# Substitutions in a minibinder against a Macrococcus DNA alkylation repair protein

Target, a DNA alkylation repair protein from Macrococcus: MILNLKTIKDTYQPHLNEVEAEAMSRYMRYQFPFLGIRKKDLAPINKLLFKTYTLPEGEGLKCLAQALFLEEEREYHYMAIRILERQKDTLYACDLYFLESLLLQHSWWDSIDDISPNIAGHIIKNRGEDELHRMWSWVKSDNFWLQRAGLLHQLKFKEQMNESLLIAMIDELKHEKEFFIRKAIGWILREYSKTNPDFVIRFVSNHQLSPLSEREAMKWMKTKRRESDDR

Starting minibinder, 80 residues: MRFSRDFESPEEQRRFYEELYEEYADKIDELIEERPEIGEYYGGSRGLMNYLRDFYYYLENRRYEELDRAFEEFERDFLR

Modelled complex:
């Protein structure tokens, strides 16, 4: 049987928890309501659904993901992201338009930081380096969630990082005052320092980053140096 | 309690809260990376980023009383 919205909602409804829902909503600063199903409980529920049902394909997959994003409660949005990530090998560069639409719905750091590095980055890395103009359109937009998503698509690339692109995107964004942009710059540099610390050291030395971005960028390397010195 | 001491100048007060901010920011980053189970109660460890954003906002706007309360809430919920 092919998984649909009704089945997902029927499966989630018995697990509603009003106390958790309020706590989770407050913790996310009331950006959206929750059903109250914590990640540790939601993950096994979704795993069983994926064992029991077949995911729709092609347009059916995107229709289900969109239907889930139209629901109010955040757990449905998380499920939309999970089904897209599970089927990410079937996504093409043209599907970046669909991902862009999701990034703009109920936007908060949790959905951005999941869709961008795990799905958009996968598409770019494996199918669509020619589609970097889409990532650039995000970085150059007036929407800081799209800016963050464009920057972070390489977050998990490690040795496959396009360093020239990283430099250029950070140079575009480094003067932004938005916390979520300054933090993202620091985060991707910190993550990349685990792969190429010398690049990050030179980058921070040669670029004027906000104090927040610079401190975050250097944090992992400073921790590793302190551990080495204490031995 | 370190939140109720007198300061000789606005500049001294800013430096004190900047140092506290850095201390709490480090702790949040550690919790996000190393101990995701600590944050799972309130929708996951990444929700701790909202505390970091609040700390940063209050510090940048010199809202030190609100910053103190935010630090205290964080300590109660995640460090005790």
């Amino acid at each position: 049987m092919i998984l649909n919205l009704k089945t997902i909602k029927d499966t989630y409804q018995p697990h509603l928890n009003e106390v958790e829902a309020e706590a989770m909503s407050r913790y996310m600063r009331y950006q959206f309501p929750f059903l109250g199903i914590r990640k540790k409980d939601l993950a096994p529920i979704n795993k069983l659904l994926f064992k029991t049902y077949t995911l729709p394909e092609g347009e059916g997959l995107k229709c289900l993901a969109q239907a889930l994003f139209l629901e109010e409660e955040r757990e449905y949005h998380y499920m939309a992201i999970r089904i897209l990530e599970r089927q990410k090998d079937t996504l093409y560069a043209c599907d970046l338009y669909f991902l862009e639409s999701l990034l703009l719905q109920h936007s908060w750091w949790d959905s951005i930081d999941d869709i961008s590095p795990n799905i958009a980055g996968h598409i770019i890395k494996n199918r669509g380096e020619d589609e970097l103009h889409r990532m650039w359109s995000w970085v150059k937009s007036d929407n800081f969630w799209l800016q963050r998503a464009g920057l972070l698509h390489q977050l998990k690339f490690k040795e496959q990082m396009n360093e020239s692109l990283l430099i250029a995107m950070i140079d575009e964004l480094k003067h932004e005052k938005e916390f979520f942009i300054r933090k993202a710059i620091g985060w991707i540099l910190r993550e990349y320092s685990k792969t190429n610390p010398d690049f990050v050291i030179r980058f921070v030395s040669n670029h004027q980053l906000s104090p927040l971005s610079e401190r975050e960028a250097m944090k992992w390397m400073k921790t590793k140096r302190r551990e080495s010195d204490d031995r | 309690m370190r939140f109720s001491r007198d300061f000789e100048s606005p500049e001294e007060q800013r430096r004190f809260y900047e140092e506290l901010y850095e201390e709490y920011a480090d702790k949040i980053d550690e919790l996000i990376e190393e101990r995701p189970e600590i944050g799972e109660y309130y929708g996951g460890s990444r929700g701790l980023m909202n505390y970091l954003r609040d700390f940063y906002y209050y510090l940048e706007n010199r809202r030190y009383e609100e910053l103190d309360r935010a630090f205290e809430e964080f300590e109660r919920d995640f460090l005790r």

The target site was mostly helical, with aromatic residues (Tyr27, Trp108, Trp109, Phe179, Phe180) among basic ones (Arg29, Arg182, Lys183, Arg190, Arg215, Lys219). The binder met it mainly through helix 3, while acidic residues on helix 1 reached target Arg215 and Lys219.

Every structure and every effect on binding described here was computed, not measured. Each mutant was built on the current lead and compared with it, and only improvements were carried forward.

## L48M

Binder Leu48, in helix 3, made a backbone hydrogen bond to target Tyr27. Against the current lead, L48M was predicted to leave a far poorer binder. The mutant could not be placed reliably on the target, which a backbone contact alone does not explain.

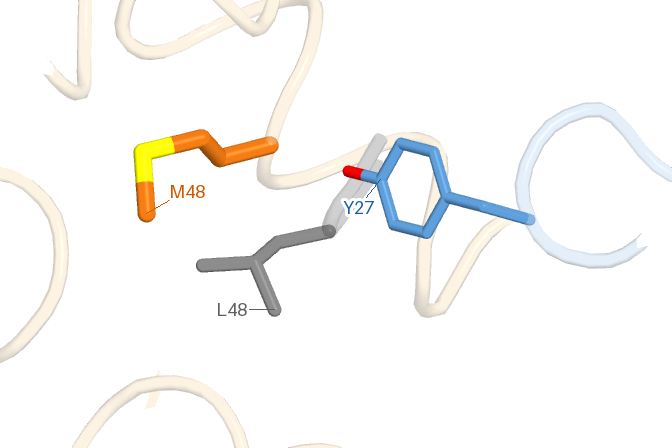
L48M beside target Tyr27, with the old side chain gray, the new one orange and target residues blue. Only one of the repeated predictions is pictured each time, with dashes for its possible hydrogen bonds; the text follows the consensus of the predictions, so the two can differ.

## Y56D

Binder Tyr56, in helix 3, rested against target Phe179 and Leu212 and hydrogen-bonded to Arg182. With Y56D, binding was expected to be severely compromised. No dependable bound structure emerged. Aspartate probably lacked the reach and nonpolar surface to replace the ring.

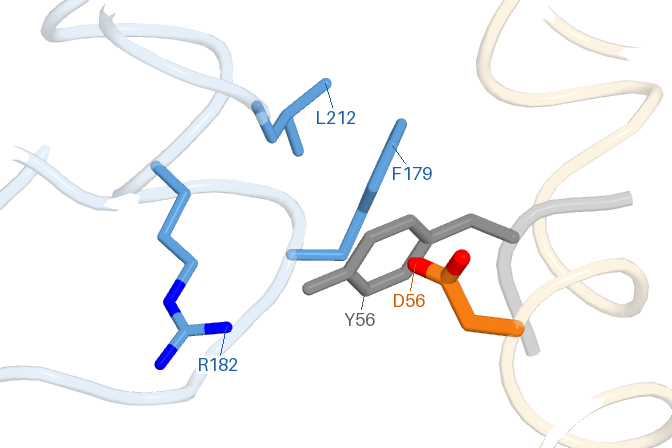
Y56D laid onto the earlier design's pose, near target Phe179, Arg182 and Leu212.

## N50D

Binder Asn50, in helix 3, hydrogen-bonded to the target's Trp108, Trp109 and Tyr27 backbone, and lay against Arg29 and Trp109. The computed verdict on N50D was strongly detrimental, and the binding mode became uncertain. Aspartate lacks the amide's hydrogen-bond donor, on which this particular lead may have depended.

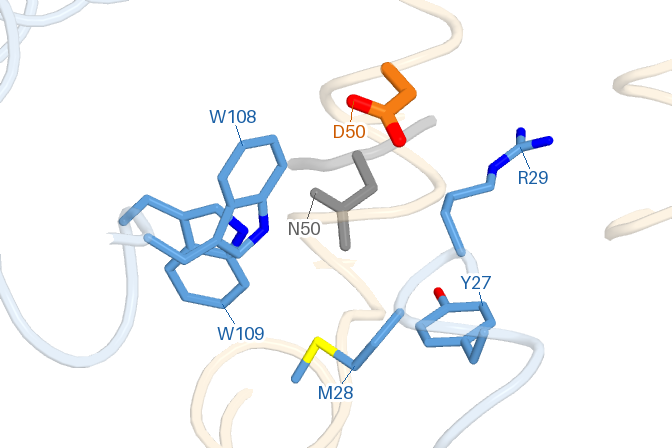
N50D among target Tyr27, Arg29, Trp108 and Trp109.

## G47A

Binder Gly47, in helix 3, only grazed target Tyr27 and Trp109. Given G47A, the model expected greatly improved binding, and the mutant became the current lead. Ala47 packed against both rings, although binder Leu48 lost its hydrogen bond to Tyr27. The methyl group probably filled a gap, and alanine may also have steadied the helix.

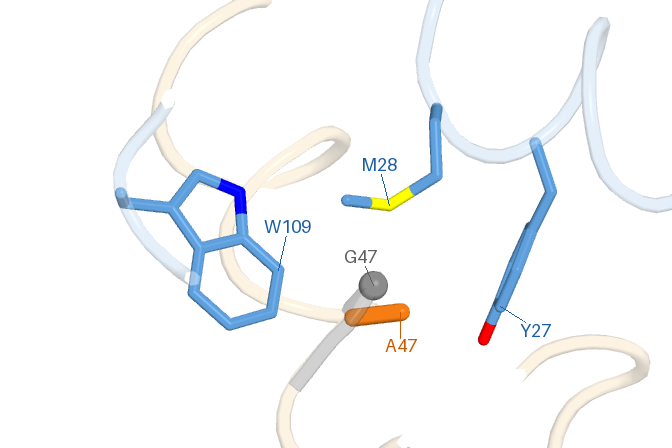
G47A beside target Tyr27, Met28 and Trp109.

## N50Q

In the new lead, binder Asn50 kept its contacts and also touched target Met28. With N50Q, engagement was predicted to be badly impaired. The model found no convincing complex. Glutamine keeps the amide, but its extra methylene may have pushed that group out of register.

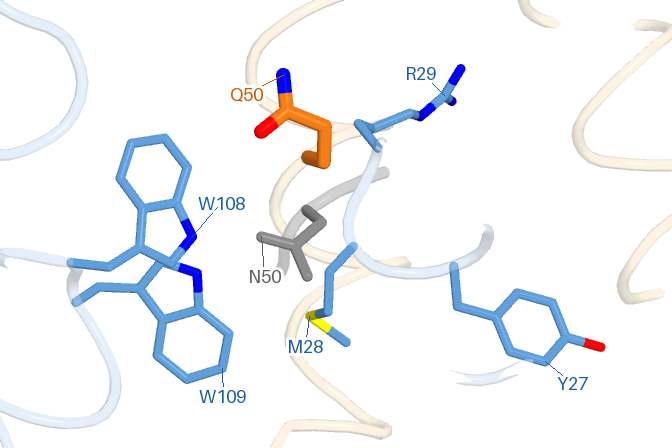
N50Q among target Tyr27, Met28, Trp108 and Trp109.

## Y42V

Binder Tyr42, in a loop, lay against target Tyr78 in this lead. Y42V was predicted to leave binding about unchanged and was not kept. Val42 met target Tyr27, while binder Glu40 gained contact with target Lys40, suggesting that this region could trade one contact for another.

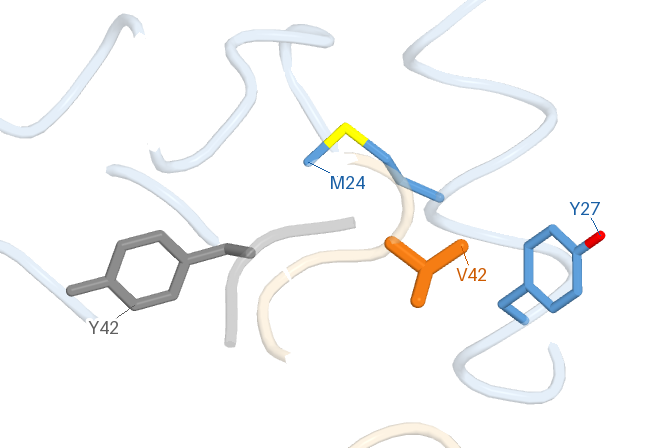
Y42V near target Met24 and Tyr27, with the old binder laid onto the new pose.

## N50R

Binder Asn50 still linked the target's Tyr27 backbone with Trp108 and Trp109. Were N50R made, modelled binding would be heavily compromised. No trustworthy placement resulted. Arginine was probably too long here, and it would bring positive charge near target Arg29.

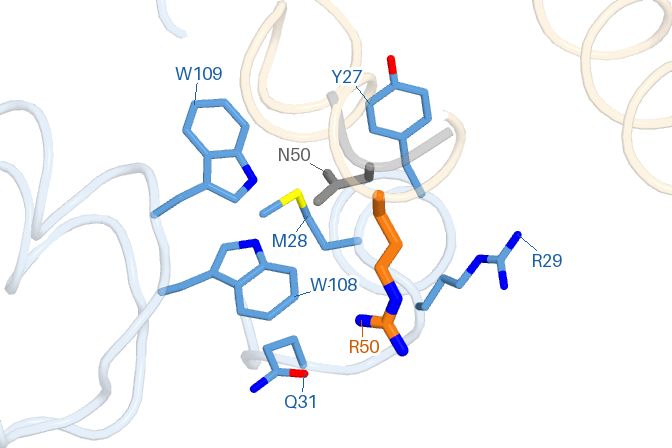
N50R among target Tyr27, Arg29, Trp108 and Trp109.

## M49F

Binder Met49, in helix 3, nestled against target Trp109, Phe179 and Phe180. The computed verdict on M49F was detrimental. Phe49 lost those contacts and touched target Lys183 instead. A rigid ring apparently could not settle where flexible methionine had.

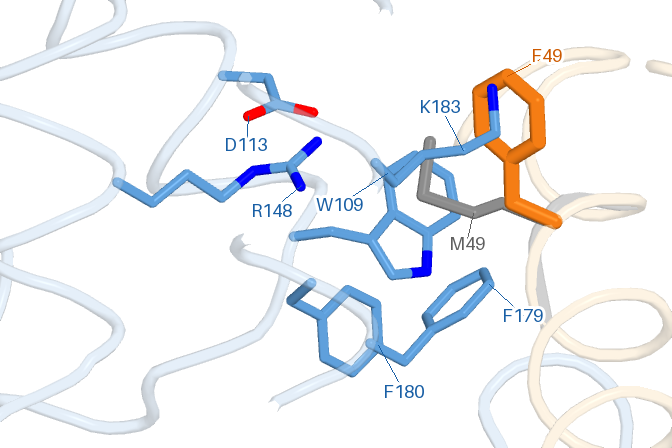
M49F near target Trp109, Phe179, Phe180 and Lys183.

## R53I

Binder Arg53, in helix 3, lay across target Phe179 and Phe180. Given R53I, the model expected diminished binding. Ile53 kept both contacts and added target Trp108, but binder Met49 lost target Phe180, and binder Leu52 lost target Lys183. The branched side chain may have disturbed its neighbours' packing.

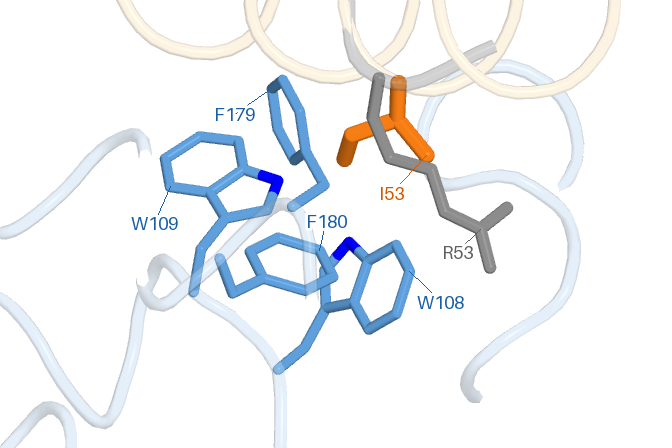
R53I near target Trp108, Phe179 and Phe180.

## L52E

Binder Leu52, in helix 3, touched target Phe179 and Lys183. With L52E, engagement was predicted to be enhanced, and the substitution joined G47A in the current lead. Glu52 stayed against Phe179 and formed a salt bridge with Lys183. That pairing presumably outweighed the nearby negative charge of target Glu216 and the loss of packing between binder Phe78 and target Tyr27.

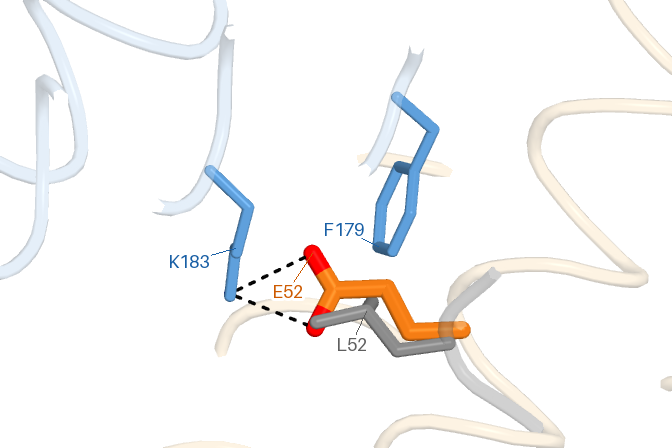
L52E beside target Phe179 and Lys183.

## D29Y

Binder Asp29, in helix 1, formed a salt bridge with target Lys219 but sat near the like-charged Glu216. Against the current lead, D29Y was predicted to give a better binder, and it was carried forward. Tyr29 packed against target Arg190 and Lys219. Relief of repulsion and a broader contact surface probably more than repaid the lost salt bridge.

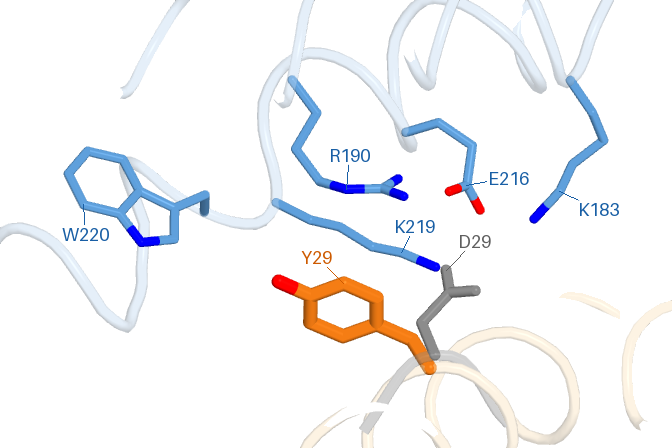
D29Y near target Arg190, Glu216 and Lys219.

## A25S

Binder Ala25, in helix 1, scarcely reached target Lys219. With A25S, binding was expected to be essentially untouched, so alanine stayed. Ser25 hydrogen-bonded to target Glu216 and Lys219, but these bonds may merely have replaced bonds to water.

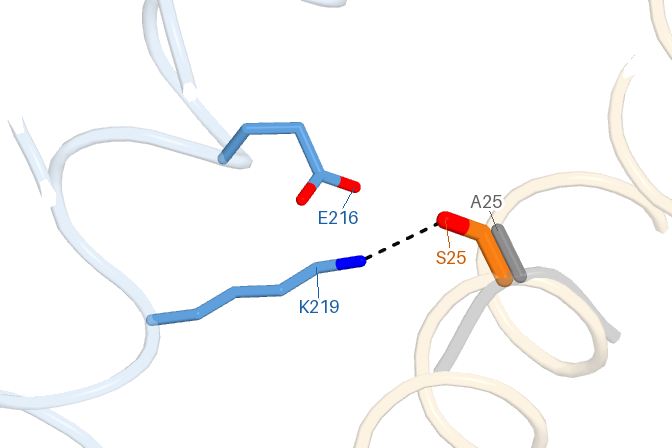
A25S beside target Glu216 and Lys219.

## F78Q

Binder Phe78, in helix 4, now only brushed target Tyr27. The computed verdict on F78Q was strongly detrimental, with no reliable bound arrangement. So slight a contact does not explain the loss; the ring may have supported the binder's own fold.

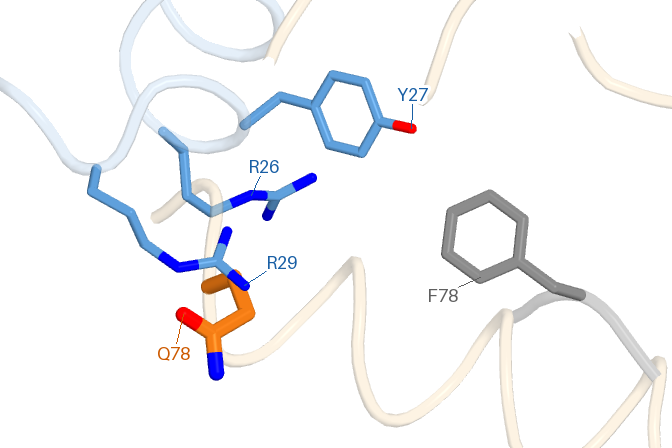
F78Q laid onto the earlier design's pose, near target Arg26, Tyr27 and Arg29.

## N50L

Binder Asn50 touched target Arg29 and retained its hydrogen bonds to Tyr27, Trp108 and Trp109. Given N50L, the model expected roughly unaltered binding, and the lead stood. Leu50 packed against target Met28, Arg29, Trp108, Trp109 and Phe180, while binder Gly44 gained a backbone hydrogen bond to target Tyr27. These gains plausibly offset the amide's lost bonds.

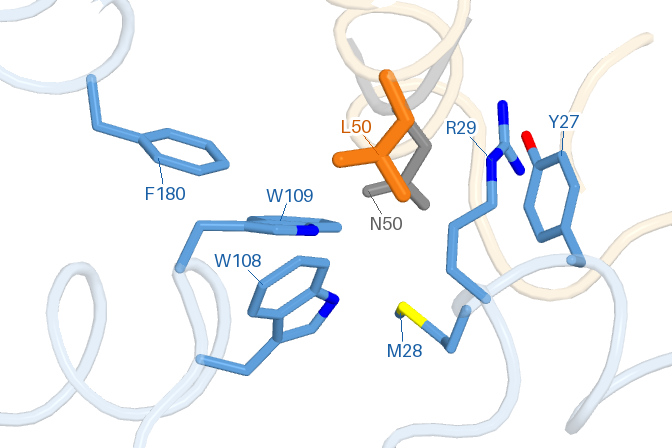
N50L among target Met28, Arg29, Trp108, Trp109 and Phe180.

## M49I

Binder Met49 still sat against target Trp109, Phe179 and Phe180. With M49I, engagement was predicted to be preserved, and methionine was retained. Ile49 kept Trp109 and Phe179 and exchanged Phe180 for Lys183. An aliphatic side chain seemed to fit where phenylalanine had not.

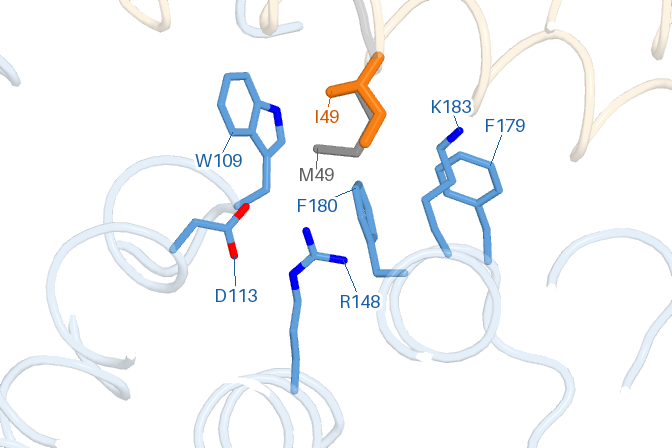
M49I near target Trp109, Phe179, Phe180 and Lys183.

## N50D with G47A, L52E and D29Y

Binder Asn50, still bonded to target Tyr27, Trp108 and Trp109, was again replaced by aspartate. Against the current lead, N50D was predicted to leave binding about unchanged and was not kept. Asp50 packed against target Arg29 and both tryptophans, hydrogen-bonding only to Trp109. Binder Tyr42 gained contact with target Lys39 and Leu42. Target Tyr27 gained a backbone hydrogen bond from binder Gly44 but lost contact with binder Tyr51.

The same substitution had been very damaging to the starting design's predicted binding. The accumulated changes may have made the interface more forgiving, though none could be credited individually.

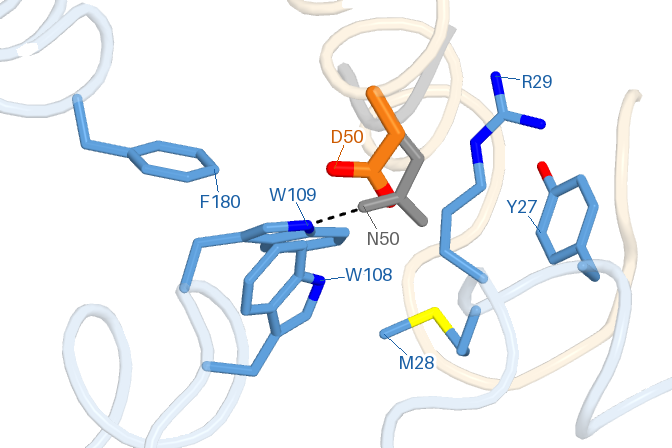
N50D among target Tyr27, Arg29, Trp108, Trp109 and Phe180.

## The design carrying G47A, L52E and D29Y

The best design overall was predicted to bind far better than the start: MRFSRDFESPEEQRRFYEELYEEYADKIYELIEERPEIGEYYGGSRALMNYERDFYYYLENRRYEELDRAFEEFERDFLR

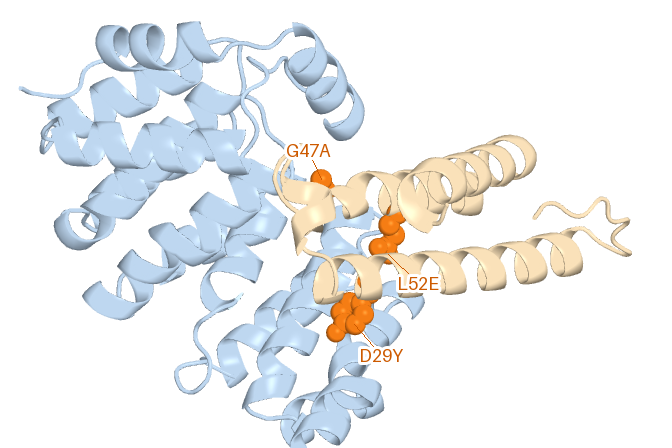
The whole final complex, with the target pale blue, the binder pale orange and the side chains from G47A, L52E and D29Y as orange spheres.

## What this target wants from a binder

The predictions favored a helix 3 fitted closely to the target's aromatic residues. That meant alanine at binder position 47 against target Tyr27 and Trp109, methionine or isoleucine at 49, and binder Arg53 and Tyr56 against target Phe179. Asparagine was the safest choice at binder position 50, with leucine and aspartate matching it in the final lead.

Among the target's basic residues, the predictions favored binder Glu52 opposite target Lys183, but binder Tyr29 against target Arg190 and Lys219, where Glu216 lay close by. Added hydrogen bonds from binder Ser25 brought no expected gain.

On the binder, they argued against phenylalanine at 49, isoleucine at 53 and, in the earlier lead where they were tried, glutamine or arginine at 50. L48M, Y56D and F78Q all carried large predicted costs, the last a warning that a residue with little target contact may still matter.